This site on the MIP18 family-like domain-containing protein from Balneolaceae poses a mixed chemical problem. It is mostly loops, in which hydrophobic side chains lie among acidic residues and exposed backbone, so an antibody has to cover the greasy parts while giving the polar groups partners.

Target: MDSTPIDRRTIVRQLRDVIDPELGVNIVDLGLVYNILIGDDKVVLEYTVTTPGCPMRRYLQQEIEKALESIEEIDNYEAKIVWEPEWNVDMIKDDVEFFAHPPPQQRV

Starting Fv: VH: QVQLVQSGAEVKKPGASVKVSCKAFGYTFTKSLIHWVRQAPGQGLEWVGWILPLNGTAKYAQKFQGRVTMTRDTSISTAYMELSRLRSDDTAVYYCARDVMPGQSENLDVWGQGTMVTVSS VL: DIQMTQSPSSVSASVGDRVTIACRASQDISNRLNWYQQRPGKAPQLLIYAASTLQSGVPSRFSGSGSGTDFTLTINSLQPEDFATYYCQQALTYQVTFGGGTKLEIK

Co-folded model of the target and the binder:
């Protein structure tokens, strides 16, 4: 079997299932994912929170780890919170609206 | 200029509901929280809850859970607060205020002019 | 919930005086404390954020200090327009909590 390199897009797609428990928006579209560092034997995710006092930081960390663990190509990972730059509302992706609605139903 | 403009004063009987509106001008309505804060005559400020207009997610103070509903209409940049089963101690001025979210110090930097709600038996 | 205790509840002072208002949080909130001024019949206005940073347009006679649990608002050389009620507010979480207010009255 060929070695399958870790695809950054696969990581991003899985992280879109991780919802910020305070604001109800996934962490990718909210702009909380700062860096995805793919090394030879380790993936390092640098992420932040919308506020330093977020009481759900441990929950968010655990959900991020579950998302990374679901990717078979990742053998070793670290998810670490970073504080620079400080998150602000301009980091929210411009097309977040489609994630605030249910998917459109197919026409009959 | 950033501005929040609220609906006019309301007089209600006990047991009724009231719906107060808050129209936003001059900023991206969907990306900031709108808080609702009330002030009974001669009293301090009491937080009621907030809404994120982007997705409609809202959180309420425990005291108001089950009686308050916060909604928005993004097409007209307007937030709403509805308080049901009114009683005389709900008499207050109700303010909406914009929260400049984290990274901008999480402050209520713009306030509406207030809406007086009077509940009289 | 993070509780905010403000003291004194009222102060009488004269134009030109220096006034200090205290605010205490029930837990460590770092520098995440805001101050608001409310003139009679008006909505509150943001005065200071992040414990010590003046909002744009606020006169330099206002200053804030503190971190952790204990915070102070100081007004040097009171002016007639400063007679108002002042509120502190924790900004650590989105579940906002206000102090009880301090009414500053003209002597």
């Amino acid at each position: 079997m060929d070695s399958t390199p870790i695809d950054r897009r696969t990581i991003v797609r899985q992280l879109r299932d991780v919802i910020d428990p305070e604001l109800g928006v996934n962490i990718v579209d909210l702009g909380l994912v700062y860096n995805i560092l793919i090394g030879d034997d380790k993936v390092v995710l640098e992420y932040t929170v919308t506020t330093p006092g977020c009481p759900m930081r441990r929950y968010l960390q655990q959900e991020i780890e579950k998302a990374l663990e679901s990717i078979e190509e990742i053998d070793n990972y670290e998810a670490k919170i970073v504080w620079e730059p400080e998150w602000n509302v301009d980091m929210i992706k411009d097309d977040v609206e489609f994630f605030a609605h249910p998917p459109p139903q197919q026409r009959v | 200029q950033v501005q929040l403009v609220q609906s006019g004063a309301e007089v209600k009987k006990p047991g009724a509901s009231v719906k107060v509106s808050c129209k936003a001008f001059g900023y991206t309505f969907t990306k900031s929280l709108i808080h609702w804060v009330r002030q009974a005559p001669g009293q301090g400020l009491e937080w009621v809850g907030w809404i994120l207009p982007l997705n409609g997610t809202a959180k309420y103070a425990q005291k108001f859970q089950g009686r308050v509903t916060m909604t928005r209409d993004t097409s007209i940049s307007t937030a709403y607060m509805e308080l049901s089963r009114l009683r005389s101690d709900d008499t207050a001025v109700y303010y909406c205020a914009r929260d400049v979210m984290p990274g901008q110090s999480e402050n209520l930097d713009v306030w509406g002019q207030g809406t007086m709600v009077t509940v009289s038996s | 919930d993070i509780q905010m205790t403000q003291s004194p509840s009222s102060v009488s002072a004269s134009v030109g005086d220096r006034v200090t208002i205290a605010c205490r949080a029930s837990q460590d909130i770092s520098n995440r404390l805001n101050w608001y001024q409310q003139r009679p019949g008006k909505a509150p206005q943001l005065l200071i954020y992040a414990a010590s940073t003046l909002q744009s347009g606020v006169p330099s006679r206002f200053s804030g200090s503190g971190s952790g649990t204990d915070f102070t608002l100081t007004i040097n050389s009171l002016q007639p327009e400063d007679f108002a009620t002042y509120y502190c507010q924790q900004a650590l979480t989105y579940q906002v909590t206000f102090g009880g207010g301090t009414k500053l009255e003209i002597k």

All the structures, and every gain, loss or tie described here, were estimated by computation rather than measured. Numbering is sequential along each chain, and residues not marked VH or VL belong to the target. Each mutant was built on and compared with the reference, the best design up to that point.

## VH L52E

VH L52, in CDR-H2, rested against target L23. With glutamate there, predicted binding was weaker. No reliable pose emerged, but a charge would plausibly be unwelcome beside a leucine.

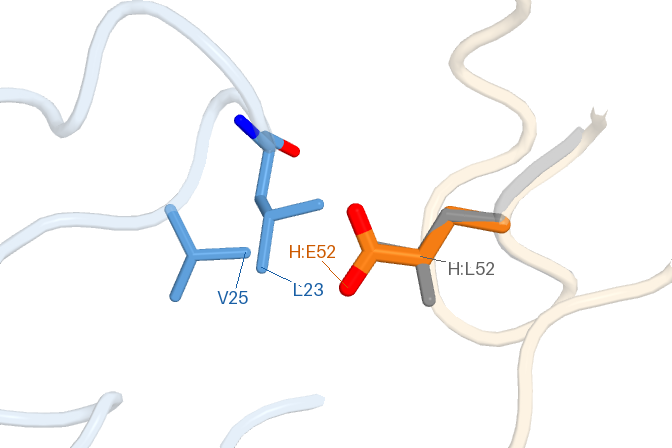
VH L52E is overlaid on the earlier pose, with the old side chain gray, the new one orange and target L23 and V25 blue. Throughout, dashed lines are the polar contacts of just the one model drawn; the description keeps to bonds found in a majority of the models.

## VH K31I

In CDR-H1, VH K31 lay against V89 and I92, hydrogen-bonded to the I92 backbone and formed a salt bridge with D94. The isoleucine mutant scored below the reference. Its pose was uncertain, though a short, branched hydrocarbon may be a poor match for this partly polar patch.

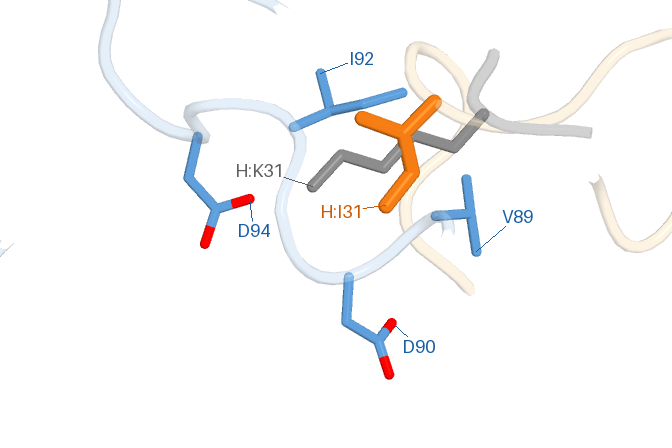
VH K31I is shown with target V89, D90, I92 and D94.

## VH K31R + VH E106V

The same lysine became arginine, while VH E106 in CDR-H3, which had no stable contact, became valine. Predicted affinity was much higher, and this became the reference. VH R31 kept the D94 salt bridge and bonded to the backbone of both V89 and I92. VH V106 only grazed T51, but nearby VH Q104 now engaged T48, V49 and T50. Either arginine's extra hydrogen-bond donors or the removal of an acid near an acidic surface could have helped.

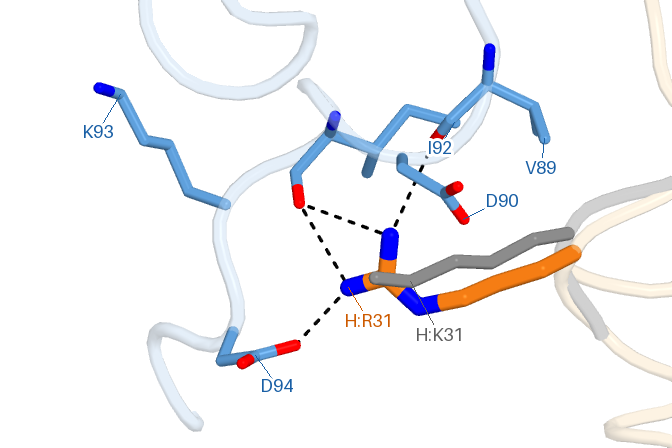
VH K31R appears beside target V89, I92 and D94.

## VH L52F + VL R32Y

Aromatic rings replaced VH L52, on L23, and VL R32 of CDR-L1, which paired with E86. Computed binding went down. VH F52 still met L23, while VL Y32 leaned on P52 without a salt bridge. The lost charge pair was a likely cost, although neither mutation was tested alone.

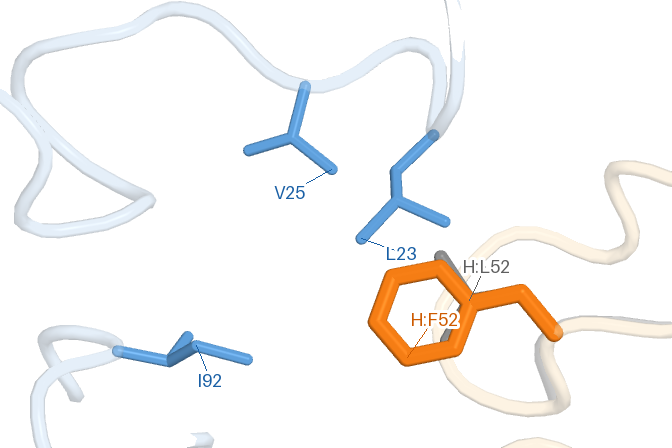
VH L52F is drawn with target L23, V25 and I92.

## VH G103Y + VL L92W

VH G103 skimmed E86, W87 and N88, while VL L92, in CDR-L3, covered P52 and G53 and made backbone hydrogen bonds to T51 and G53. Enlarging both gave a mutant that ranked better and was carried forward. VH Y103 pressed against E86, and VL W92 retained the P52 and G53 contacts but not the T51 bond. VH M101 gained a backbone bond with V89, and VH Q104 exchanged P52 for W83. Together the rings may have seated the loops more snugly.

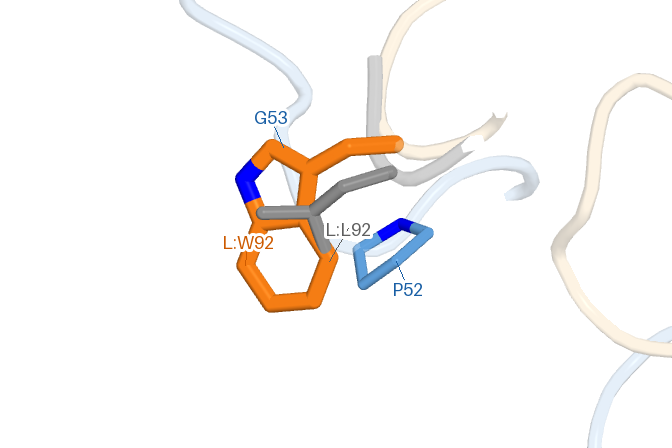
VL L92W is shown against target P52 and G53.

## VH L52M + VH Y103G

Methionine replaced the leucine on L23, and the tyrosine on E86 reverted to glycine. Predicted affinity was lower. VH M52 reached V25 as well as L23, but VH G103 made only glancing contacts and VH T57 lost its bond to the L23 backbone. Those losses may have outweighed the added packing.

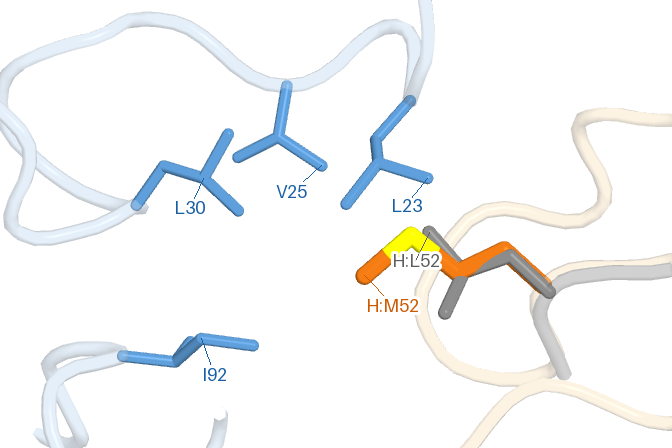
VH L52M appears among target L23, V25, L30 and I92.

## VH V100P + VH Q104R

VH V100 only brushed V89, whereas VH Q104 hydrogen-bonded to T48 and the backbones of V49 and W87, nestling among T50, W83, E86 and W87. This mutant ranked far worse. VH R104 kept the hydrogen bonds and VH P100 still brushed V89, though VL R32 left P52. The contacts hardly explained so large a drop; arginine's bulk or proline's rigidity may have strained the loop.

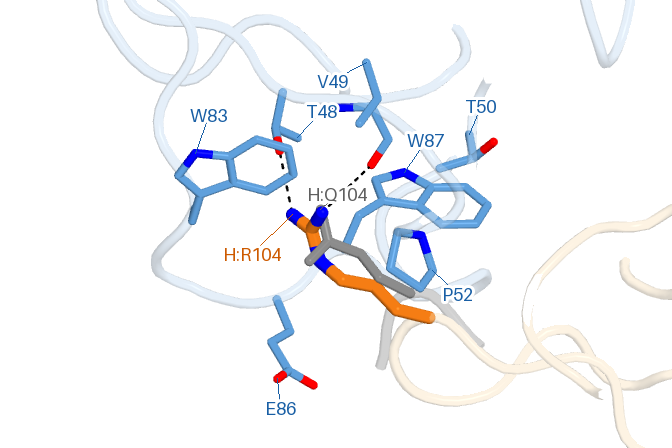
VH Q104R is drawn with target T48, V49, W83, E86 and W87.

## VH P102S

VH P102 made only light contact with W87 and N88. With serine, computed binding went up, giving a new reference. The serine touched just as lightly, while VH Q104 shifted from T50 to T51 and VH Y103 eased off E86. Removing the proline ring perhaps let CDR-H3 settle differently.

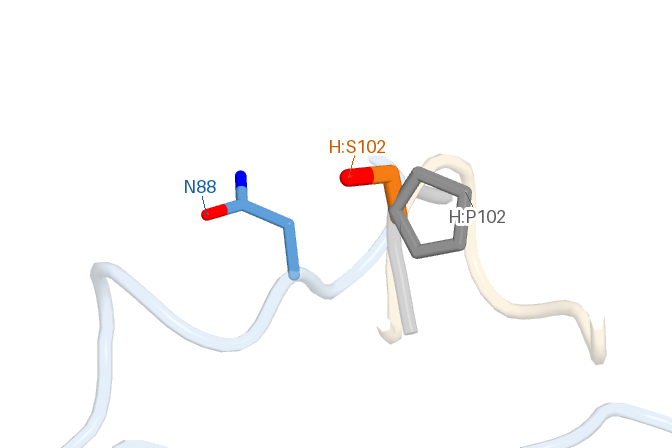
VH P102S is shown near target N88.

## VH Y103R + VH Q104G

VH Y103 now only skimmed E86, W87 and N88, while VH Q104 held its hydrogen-bond network. Arginine and glycine in their places made predicted binding much weaker. Neither new residue did more than graze the target, and losing the glutamine's bonds and packing seemed the likelier cause.

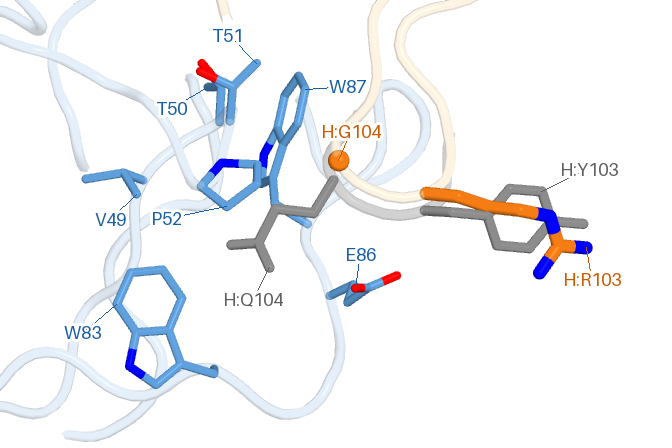
VH Y103R + VH Q104G appears with target V49, T51, W83, E86 and W87.

## VH Q104L + VL W92F

Here the hydrogen-bonding glutamine became leucine, and the tryptophan over P52 and G53 became phenylalanine. The pair scored far below the reference. VL F92 preserved the tryptophan's contacts, whereas VH L104 lay against T50, W83 and E86 with no hydrogen bonds. That suggested that filling this space was not enough without the amide.

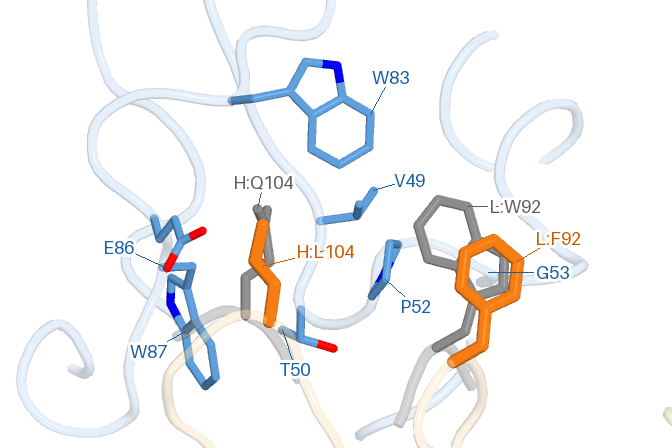
VH Q104L + VL W92F is shown with target T50, P52, G53, W83 and E86.

## VH Y103W + VL R32I

VH Y103 sat loosely by E86, and VL R32 both paired with that acid and touched P52. Computed binding went down sharply when they were replaced. VH W103 packed against E86 and VL I32 kept P52, but the salt bridge was gone, again pointing to the value of a positive charge there.

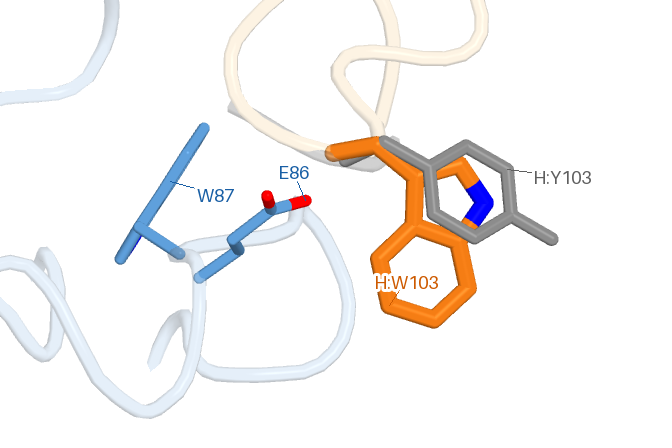
VH Y103W is drawn beside target E86 and W87.

## VH S102D + VH S105I

Both serines were peripheral, VH S102 near W87 and N88 and VH S105 near T50. The mutant ranked worse. VH D102 stayed peripheral and VH I105 found no lasting partner. VH Y103 gained contacts with W87 and N88, while VH Q104 traded T51 and W83 for P52. That shift, or the added negative charge, may have been responsible.

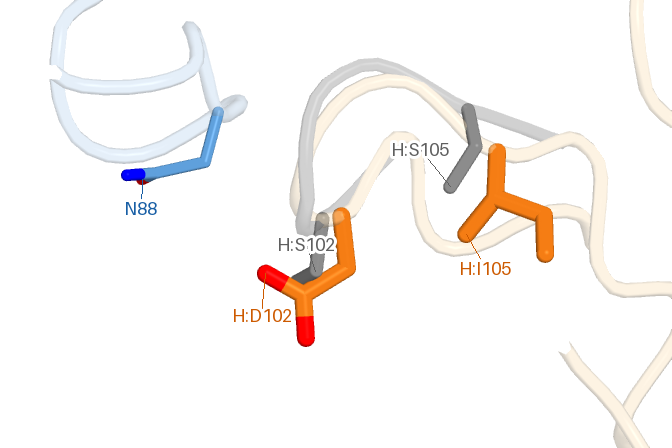
VH S102D + VH S105I appears with target N88.

## VH R31L + VH M101F

VH R31 bonded to D94 and the V89 and I92 backbones, and VH M101 lay on W87 and V89. Leucine and phenylalanine gave lower predicted affinity. VH F101 added L23 and I92, but VH L31 retained only packing against I92. The extra hydrophobic contact apparently failed to compensate, though either mutation could have carried the cost.

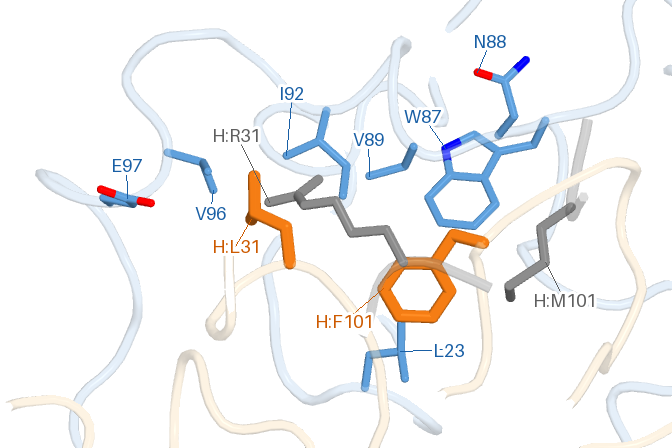
VH R31L + VH M101F is shown with target L23, W87, V89 and I92.

## VH L52H + VL T93M

VH L52 contacted L23, and VL T93 in CDR-L3 contacted G53. Predicted binding was far weaker with histidine and methionine. VL M93 extended to P55 and VH H52 stayed on L23, but VH T57 lost its hold on that leucine. A polar imidazole may have suited the hydrophobic patch poorly.

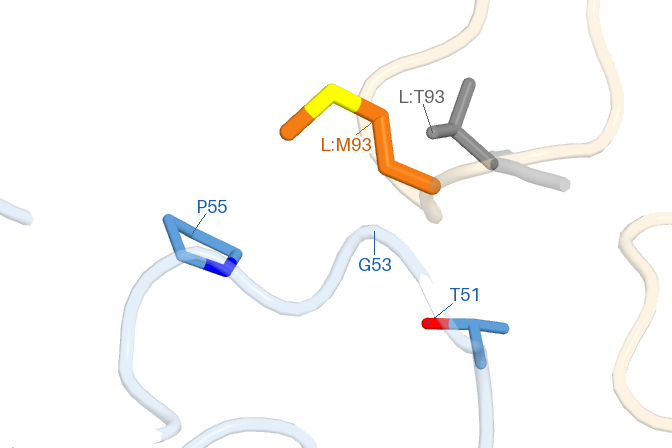
VL T93M is drawn with target T51, G53 and P55.

## VH R31Y + VL W92F

Tyrosine replaced the arginine paired with D94, and phenylalanine the tryptophan on P52 and G53. Predicted affinity was essentially unchanged, and the reference stood. VL F92 kept the same contacts, while VH Y31 touched I92 without the polar bonds. The salt bridge thus looked dispensable in this combination, perhaps because a broad ring offered compensating surface.

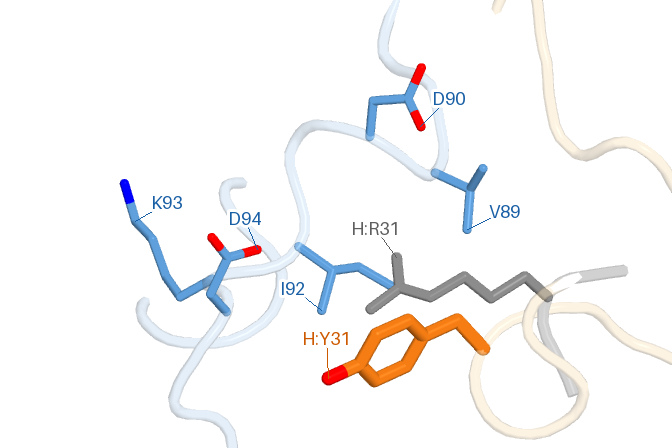
VH R31Y appears beside target V89, I92 and D94.

## VH W50Y + VH L52F

VH W50 and VH L52 both leaned on L23 from CDR-H2. The double mutant scored above the reference and replaced it. VH Y50 hydrogen-bonded to the E22 backbone, VH F52 was joined on L23 by VH L33 and VH M101, and VH K59 reached the P21 backbone. Shrinking one side chain may have made room to enlarge the other, which could be one reason phenylalanine fared differently here than alongside VL R32Y.

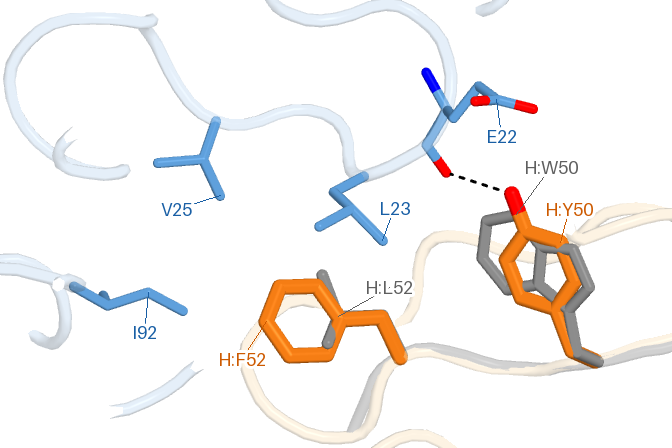
VH W50Y + VH L52F is shown near target E22, L23, V25 and I92, with the old binder overlaid on the new pose.

## VH V100A

VH V100 scarcely reached V89. Trimming it to alanine left computed binding about level, and the mutation was not kept. Alanine made the same faint contact, suggesting that valine's extra bulk contributed little.

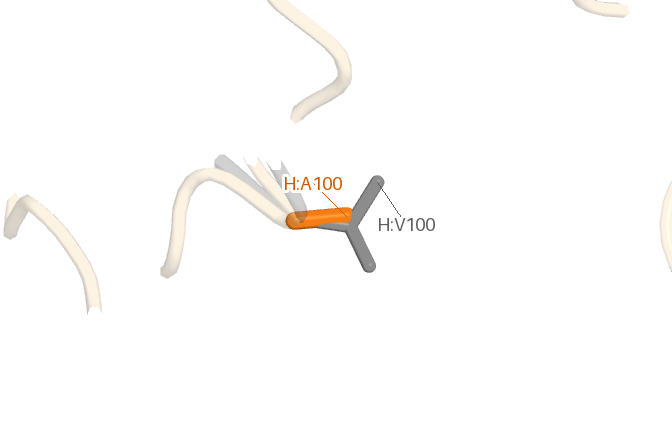
VH V100A is shown with no target residue close enough to draw.

## VH S102H + VL T93Q

VH S102 grazed W87 and N88, and VL T93 sat against G53. This mutant ranked about even with the reference, which was retained. VH H102 remained marginal, while VL Q93 added a bond to the G53 backbone and VH Q104 lost T51. The small gains and losses may have cancelled.

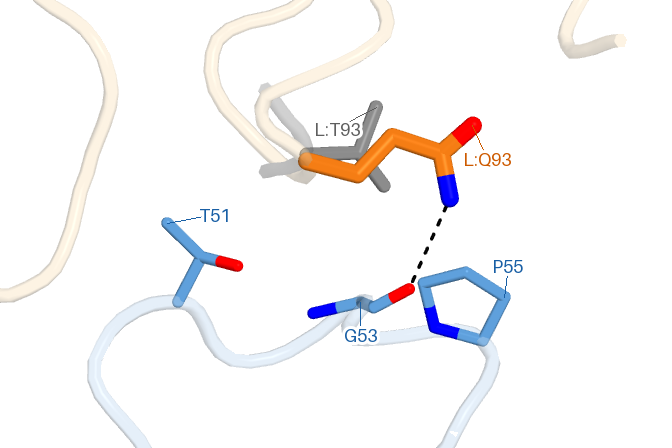
VL T93Q appears with target T51, G53 and P55.

## What the predictions favored

The best design carried VH K31R + VH W50Y + VH L52F + VH P102S + VH G103Y + VH E106V + VL L92W. It ranked far better than the start, and its interface was modelled with confidence.

Final Fv: VH: QVQLVQSGAEVKKPGASVKVSCKAFGYTFTRSLIHWVRQAPGQGLEWVGYIFPLNGTAKYAQKFQGRVTMTRDTSISTAYMELSRLRSDDTAVYYCARDVMSYQSVNLDVWGQGTMVTVSS VL: DIQMTQSPSSVSASVGDRVTIACRASQDISNRLNWYQQRPGKAPQLLIYAASTLQSGVPSRFSGSGSGTDFTLTINSLQPEDFATYYCQQAWTYQVTFGGGTKLEIK

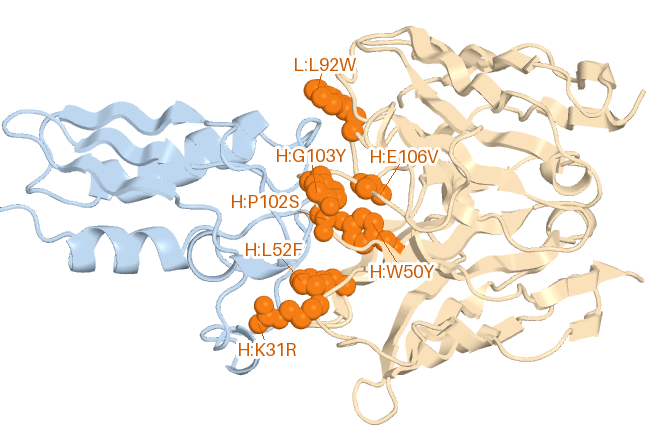
The final complex has the target in pale blue, the binder in pale orange and the side chains that differ from the start as orange spheres.

The predictions favored glutamine at VH 104, bonding to T48 and the V49 backbone beside W83 and W87. Every mutant that replaced it ranked far worse, although each carried a second mutation. Around L23 they favored a hydrophobic residue at VH 52, best as phenylalanine paired with VH Y50, with VH L33 and VH M101 adding packing and VH N55, VH T57 and VH K59 bonding to the target's exposed backbone.

At the acidic residues, the preferred designs had VL R32 facing E86 and VH R31 facing D94, though tyrosine at VH 31 was tolerated in one pairing. They also had an aromatic ring at VL 92 over P52 and G53, the unvaried VL Y94 spanning L23 and T50, and serine rather than proline at VH 102. The predictions argued against charged or polar residues at VH 52, aliphatic ones at VH 31 and loss of the charge at VL 32, and above all against giving up the amide at VH 104.